The starting design is a 65-residue helical minibinder that finds no settled position on its target, the UPF0102 protein CbuK_0265 from Coxiella burnetii. All structures and binding effects here are model predictions, and experiments might show otherwise.

Target sequence: MFSLTQKIGFNAEKTACRYLQKQGLSFITKNFRYKQGEIDLIMSDQSILVFIEVRYRRFSDFIHPVATVTPLKQRRLIKTELHYLQKHRLLDKISCRFDIVGITADRQITWIKNAIEVEY

Starting binder sequence: EERPMTFDEFFNVIDAFDDANPGDEDDEDLVAALFSAFNSFRRRFGRRLSRAIKRFLRFLQRRLS

Predicted complex (target, then binder):
Amino acid sequence: MFSLTQKIGFNAEKTACRYLQKQGLSFITKNFRYKQGEIDLIMSDQSILVFIEVRYRRFSDFIHPVATVTPLKQRRLIKTELHYLQKHRLLDKISCRFDIVGITADRQITWIKNAIEVEY
Amino acid sequence: EERPMTFDEFFNVIDAFDDANPGDEDDEDLVAALFSAFNSFRRRFGRRLSRAIKRFLRFLQRRLS
Repeated sequence: MFSLTQKIGFNAEKTACRYLQKQGLSFITKNFRYKQGEIDLIMSDQSILVFIEVRYRRFSDFIHPVATVTPLKQRRLIKTELHYLQKHRLLDKISCRFDIVGITADRQITWIKNAIEVEY
Repeated sequence: EERPMTFDEFFNVIDAFDDANPGDEDDEDLVAALFSAFNSFRRRFGRRLSRAIKRFLRFLQRRLS
């Protein structure tokens, strides 16, 4: 049986994907998994490979969408990103970034580019 | 001293580390081993590292603090 969200037609991932397509990104794949990690969407922004985590929130309460991703979740997302690059032999051939798309119950969208990018 | 790791070898070390550390654990020996593996891998590719690898290492450096 599909999730309740899929059954009733609302899907935060589909909403995020359509929004990003309107912003100029092209769809590549969704729900890419490796062991305990999953990347919700993989898209391209011209020549940049964009890995996307979609976060659905009931209410936007001043918490930045990045803060809703635990350290363990971040580690697993990054490892899953590395696996994708390994599998497709892209490690040193393409620029990439990791974005977070937050969606609230009233369907406001917050798009944070390079959300898991850390300066040293 | 040692031959630089390939990316596949380094990924296997990352994968094993993730399996052994399911949460917020302070296993400094495993983290030290992972940085040793990274330094070996880095010699092979120099300074042209994928952003994905840089993100993982920064995540680890934060946990050492």

Each round mutates the template, the best design so far. Round 1 makes F11→D/D18→N in helix 1, trading an aromatic ring for an acid and neutralizing another acid. While the template lacks a reliable pose, its residues have no assignable partners. The binding outlook is likely negative. The variant is also unplaced, so contacts offer no explanation.

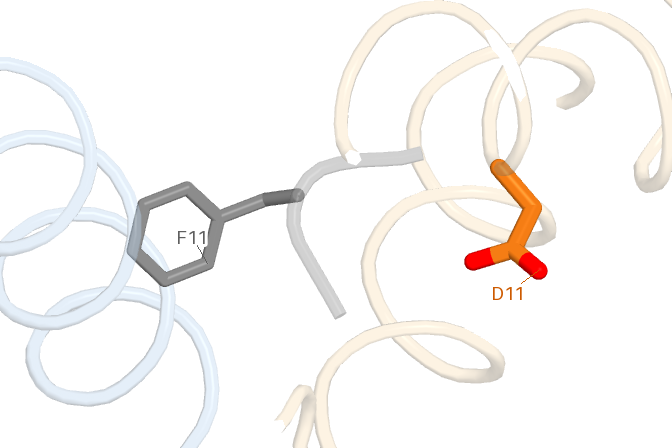
F11→D, with the old binder laid onto the new pose, the old side chain gray and the new one orange; no target residue, blue in close-ups, is near enough to draw. Throughout, dashed lines are the polar contacts of just the one model drawn; the text goes by what most predictions agree on, which may be fewer bonds.

Round 2 replaces neighboring helix 1 acids with an amide and an aromatic ring, D18→Q/D19→Y. Against the template, the pair is predicted to make a poorer binder. No clear pose emerges to show which mutation matters.

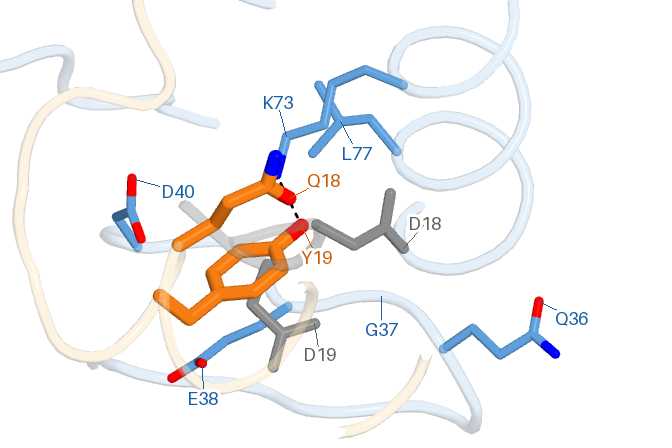
D18→Q/D19→Y, with the old binder laid onto the new pose, near target Q36, E38, D40, K73 and L77.

Round 3, D15→N/F59→D, removes a charge from helix 1 and swaps a helix 3 ring for an acid. Predicted affinity goes down. The binder's position remains uncertain, and the two effects cannot be separated.

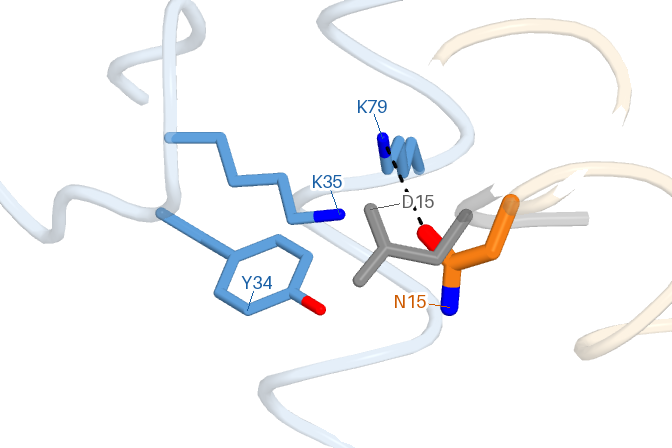
D15→N beside target Y34, K35 and K79.

Round 4, A52→R, puts a long cationic side chain in place of a helix 3 methyl group. With this mutation, computed affinity falls. Bulk or charge could be responsible, but there are no dependable contacts to consult.

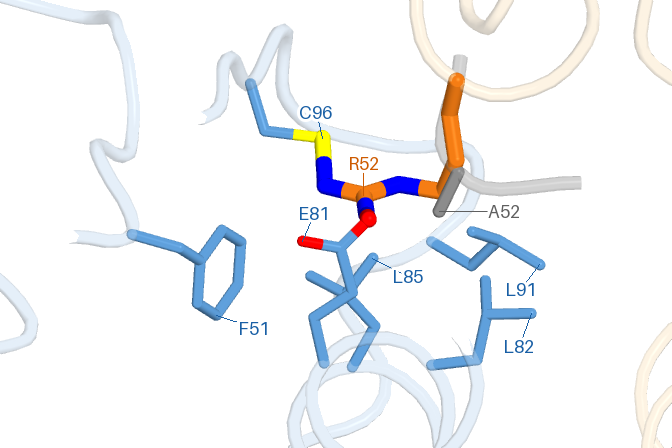
A52→R among target E81, L82, L85, L91 and C96.

Round 5 turns two helix 1 phenylalanines polar, F7→Q/F17→D. According to the prediction, the variant binds worse than the template. It too is unplaced, so lost hydrophobic surface is only a plausible cause.

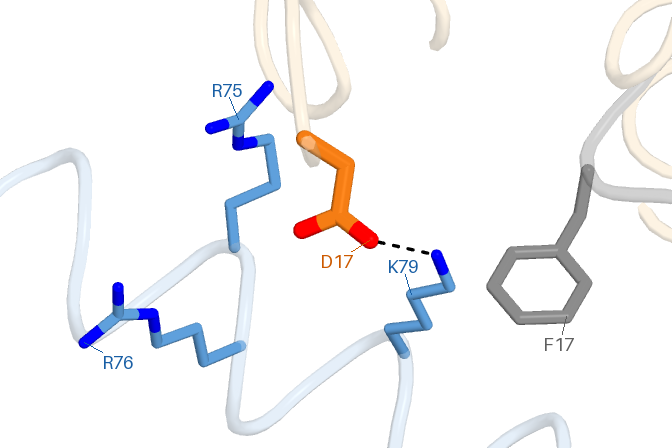
F17→D, with the old binder laid onto the new pose, near target R75, R76 and K79.

Round 6, I14→L, moves the branch point of a helix 1 side chain. The binding outlook is likely neutral, and the starting design remains the template. The pose stays unresolved; the isomers may simply be too alike to make a difference.

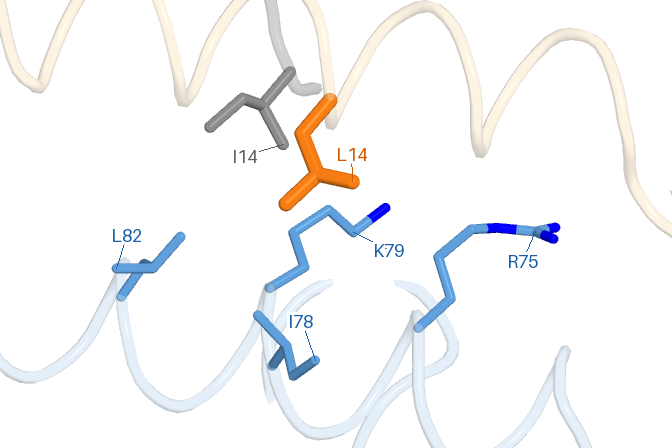
I14→L near target R75, I78, K79 and L82.

Round 7, R51→S, exchanges an arginine at the start of helix 3 for a small hydroxyl-bearing residue. Against the template, it is predicted to give a better binder, and it is carried forward. The binder now adopts a definite pose, with S51 hydrogen-bonded to the backbone of target C96. Serine probably permits a close approach to this strand that arginine obstructs.

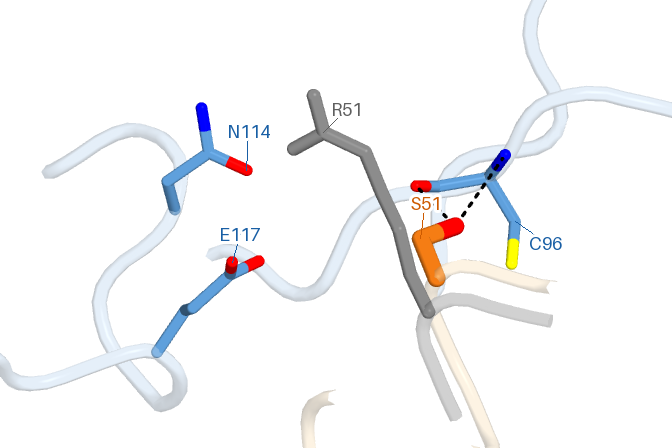
R51→S with target C96, N114 and E117.

Round 8, F56→L, alters a helix 3 residue that rests against target I78. Predicted affinity stays about the same, and the template is retained. Leucine still reaches I78, suggesting that this hydrophobic contact does not require a ring.

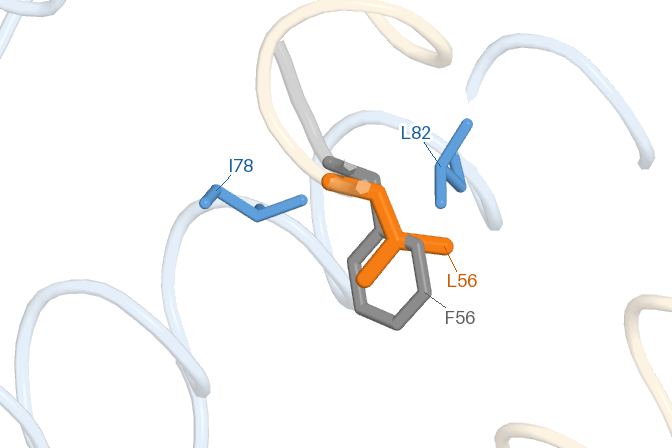
F56→L beside target I78 and L82.

Round 9, F11→M, replaces a ring lying against target Y34, K79, L82, H83 and Q86. With methionine, modelled affinity stays roughly where it was, and the mutation is not adopted. M11 keeps only Y34 and K79, and binder D8 loses its polar links to target Q86 and R89. Gains elsewhere may compensate: binder F45 meets target L91, and binder R55 hydrogen-bonds to the target's C96 backbone.

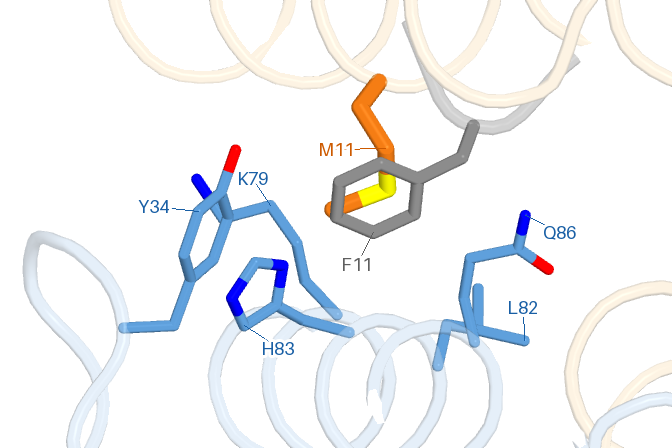
F11→M among target Y34, K79, L82, H83 and Q86.

Round 10 makes R55→V in helix 3. The arginine lies along target I78, R97, F98 and I116 and forms salt bridges with E81 and E117. According to the prediction, the variant binds far worse than the template. The defined pose disappears, presumably because valine has neither the reach to cover that surface nor the charge to pair with its acids.

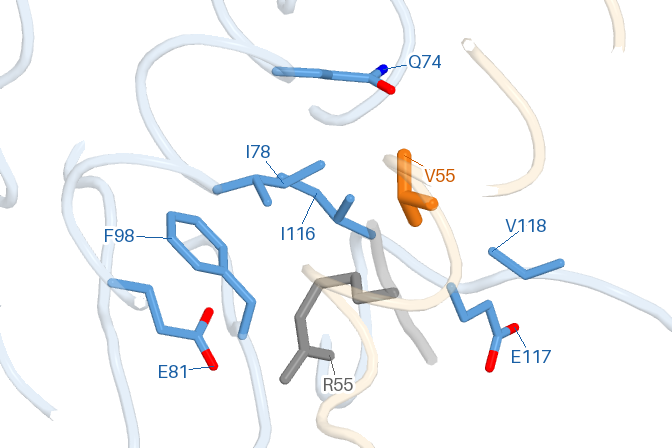
R55→V with target I78, E81, F98, I116 and E117.

Round 11, S50→F/A52→K, enlarges a loop serine touching target L91 and an alanine set against target E81 and L82. The binding outlook is likely strongly negative. The binder can no longer be placed reliably. Crowding would fit both this result and that of A52→R, although neither mutation here is tested alone.

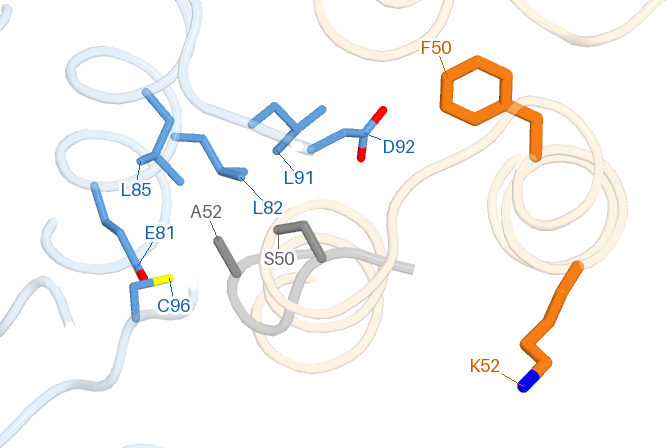
S50→F/A52→K, laid onto the template's pose, near target E81, L82, L85, L91 and D92.

Round 12 makes two conservative exchanges, F11→L/R55→K, at the ring spanning the target's Y34 and K79 patch and the arginine bridging its E81 and E117. Against the template, the pair is predicted to leave a much poorer binder. No stable placement survives. Because position 11 tolerates methionine, suspicion falls on lysine, which keeps the charge but lacks arginine's flat, multiply hydrogen-bonding guanidinium group. A contribution from leucine cannot be excluded.

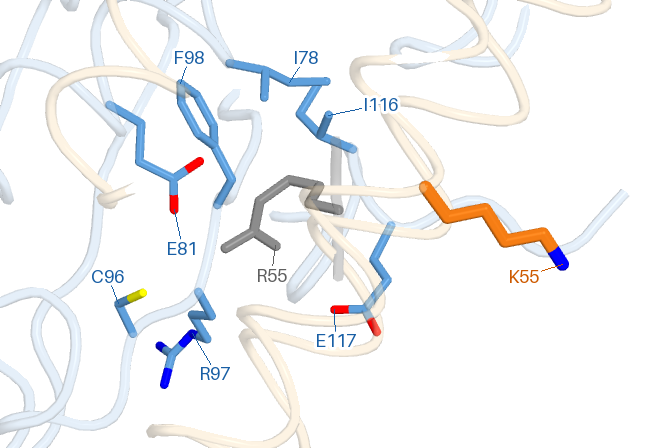
R55→K, laid onto the template's pose, with target I78, E81, C96, F98 and E117.

Round 13 makes F59→D alone, at a ring that covers target P71, R75 and I78. Predicted affinity goes down sharply. The pose is lost, probably because aspartate strips away nonpolar contact and is costly to bury, even with an arginine nearby.

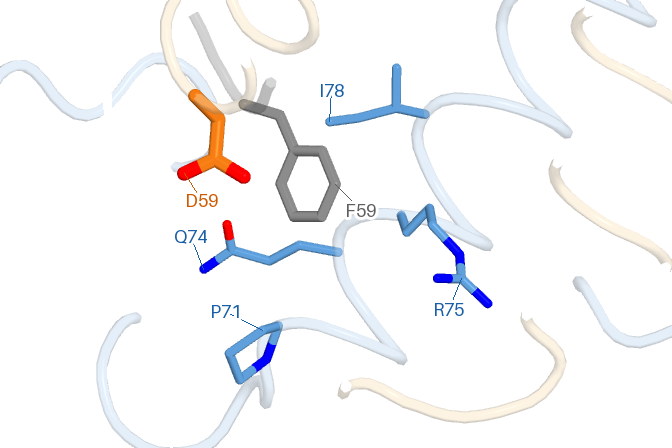
F59→D, laid onto the template's pose, beside target P71, Q74, R75 and I78.

Round 14 is D15→E/R62→H. Binder D15 hydrogen-bonds to target Y34 and pairs with K35 and K79, while R62, on binder helix 3, hydrogen-bonds to target Q74. With these mutations, expected affinity falls. The placement becomes uncertain again. Glutamate's extra methylene may misalign a closely fitted polar network, but the shorter histidine could equally be responsible.

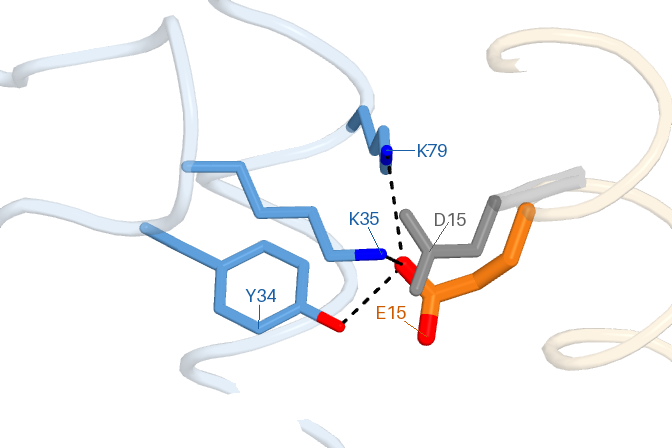
D15→E with target Y34, K35 and K79.

Round 15, F11→M/I14→F, combines the methionine of round 9 with a ring in place of an isoleucine that touches only target K79. According to the prediction, this variant binds far better, and it becomes the template. M11 contacts target Y34 and K79, and F14 lies against both R75 and K79. Binder F7, F10 and F41 gain target H83, L82 and L91 respectively, although F7 leaves L91 and binder D8 loses its polar links. Since F11→M alone is about neutral, F14 probably drives the gain, perhaps helped by room that methionine leaves. Its broad face may cover the aliphatic stems of the two basic residues better than isoleucine or leucine can.

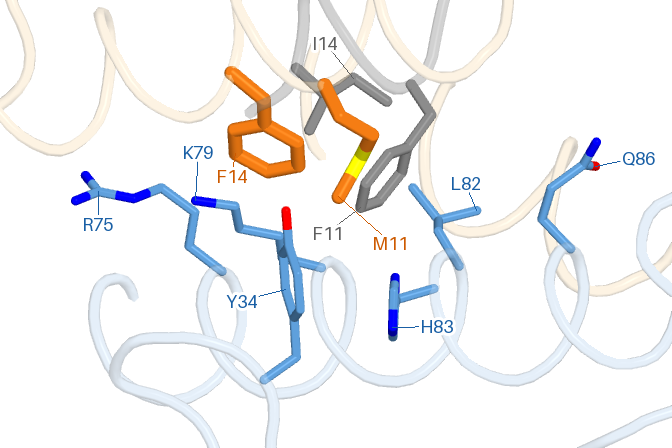
F11→M/I14→F among target Y34, R75, K79, L82, H83 and Q86.

Round 16, D26→W/R58→E, changes a loop aspartate salt-bridged to target R75 and a helix 3 arginine that only grazes target E117 and Y120. The binding outlook is likely negative, by a wide margin. The binder shifts: W26 meets target P71, E58 has no lasting partner, and hydrogen bonds to the target backbone at L72 and L91 disappear. The broken salt bridge and repulsion between binder E58 and target E117 may both contribute.

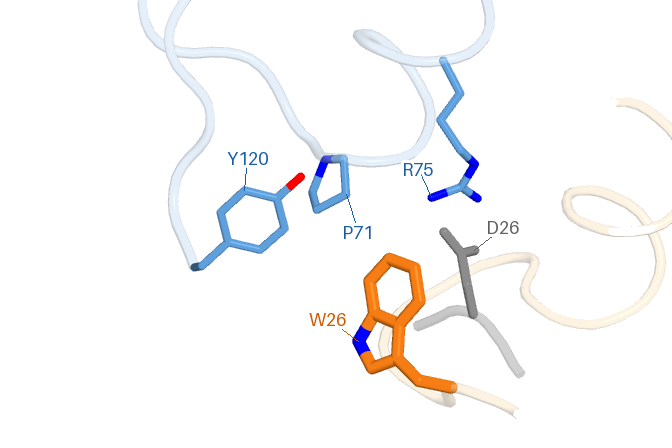
D26→W near target P71, R75 and Y120.

Round 17 makes F56→L/R63→L in helix 3, where F56 now contacts target I78 and L82, and R63 just brushes target P71. Against the template, the pair is predicted to yield a better binder, and both mutations are kept. L56 retains I78, while L63 makes no consistent contact. Binder F7 returns from target H83 to L91, binder D15 hydrogen-bonds to target Y34, and binder D18 settles against target R75, though some other contacts lapse. The mutated residues' own contacts do not explain the gain. F56→L is about neutral on an earlier template, which hints at a role for R63→L without isolating it.

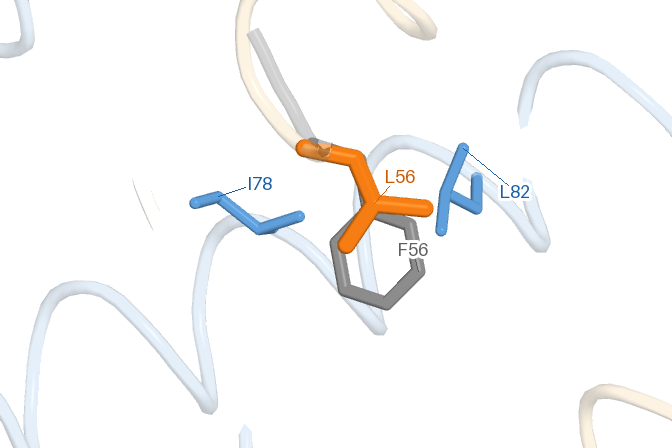
F56→L with target I78 and L82.

The best design of the series is this variant, carrying F11→M/I14→F/R51→S/F56→L/R63→L. It has a confidently modelled interface and is predicted to bind far better than the start.

Final binder sequence: EERPMTFDEFMNVFDAFDDANPGDEDDEDLVAALFSAFNSFRRRFGRRLSSAIKRLLRFLQRLLS

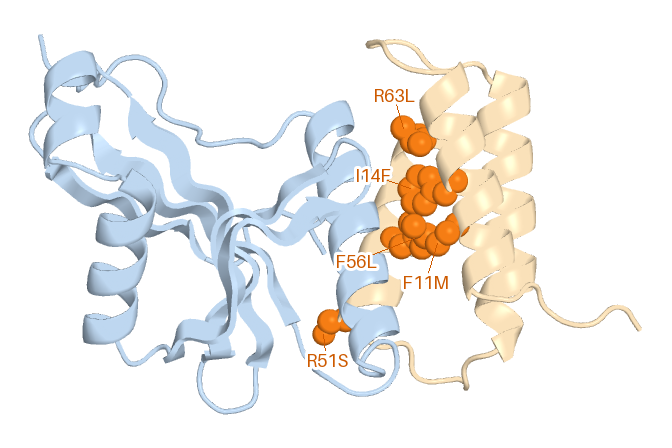
The whole final complex, with the target pale blue, the binder pale orange and the side chains that differ from the start as orange spheres.

The predictions favor a binder that lays hydrophobic side chains along the target helix from P71 to Q86 and borders them with complementary charges. On binder helix 1, that means an aromatic ring at 14 against target R75 and K79, accompanied by methionine at 11 and phenylalanines at 7 and 17. Binder aspartates 15, 18 and 26 pair with the basic patch of target K35, R75 and K79, although their individual contributions are not isolated.

On helix 3, the predictions favor a small hydrogen-bonding residue at 51 for the target's C96 backbone, arginine at 55 to cross target I78, F98 and I116 and pair with E81, and phenylalanine at 59 over target P71, R75 and I78. Binder position 56 accepts leucine or phenylalanine, and R58 pairs with target E117. The changes to avoid are long or bulky side chains at binder positions 50 to 52, any shortening of R55, polar replacements for the interface phenylalanines, and disruption of the surrounding salt bridges.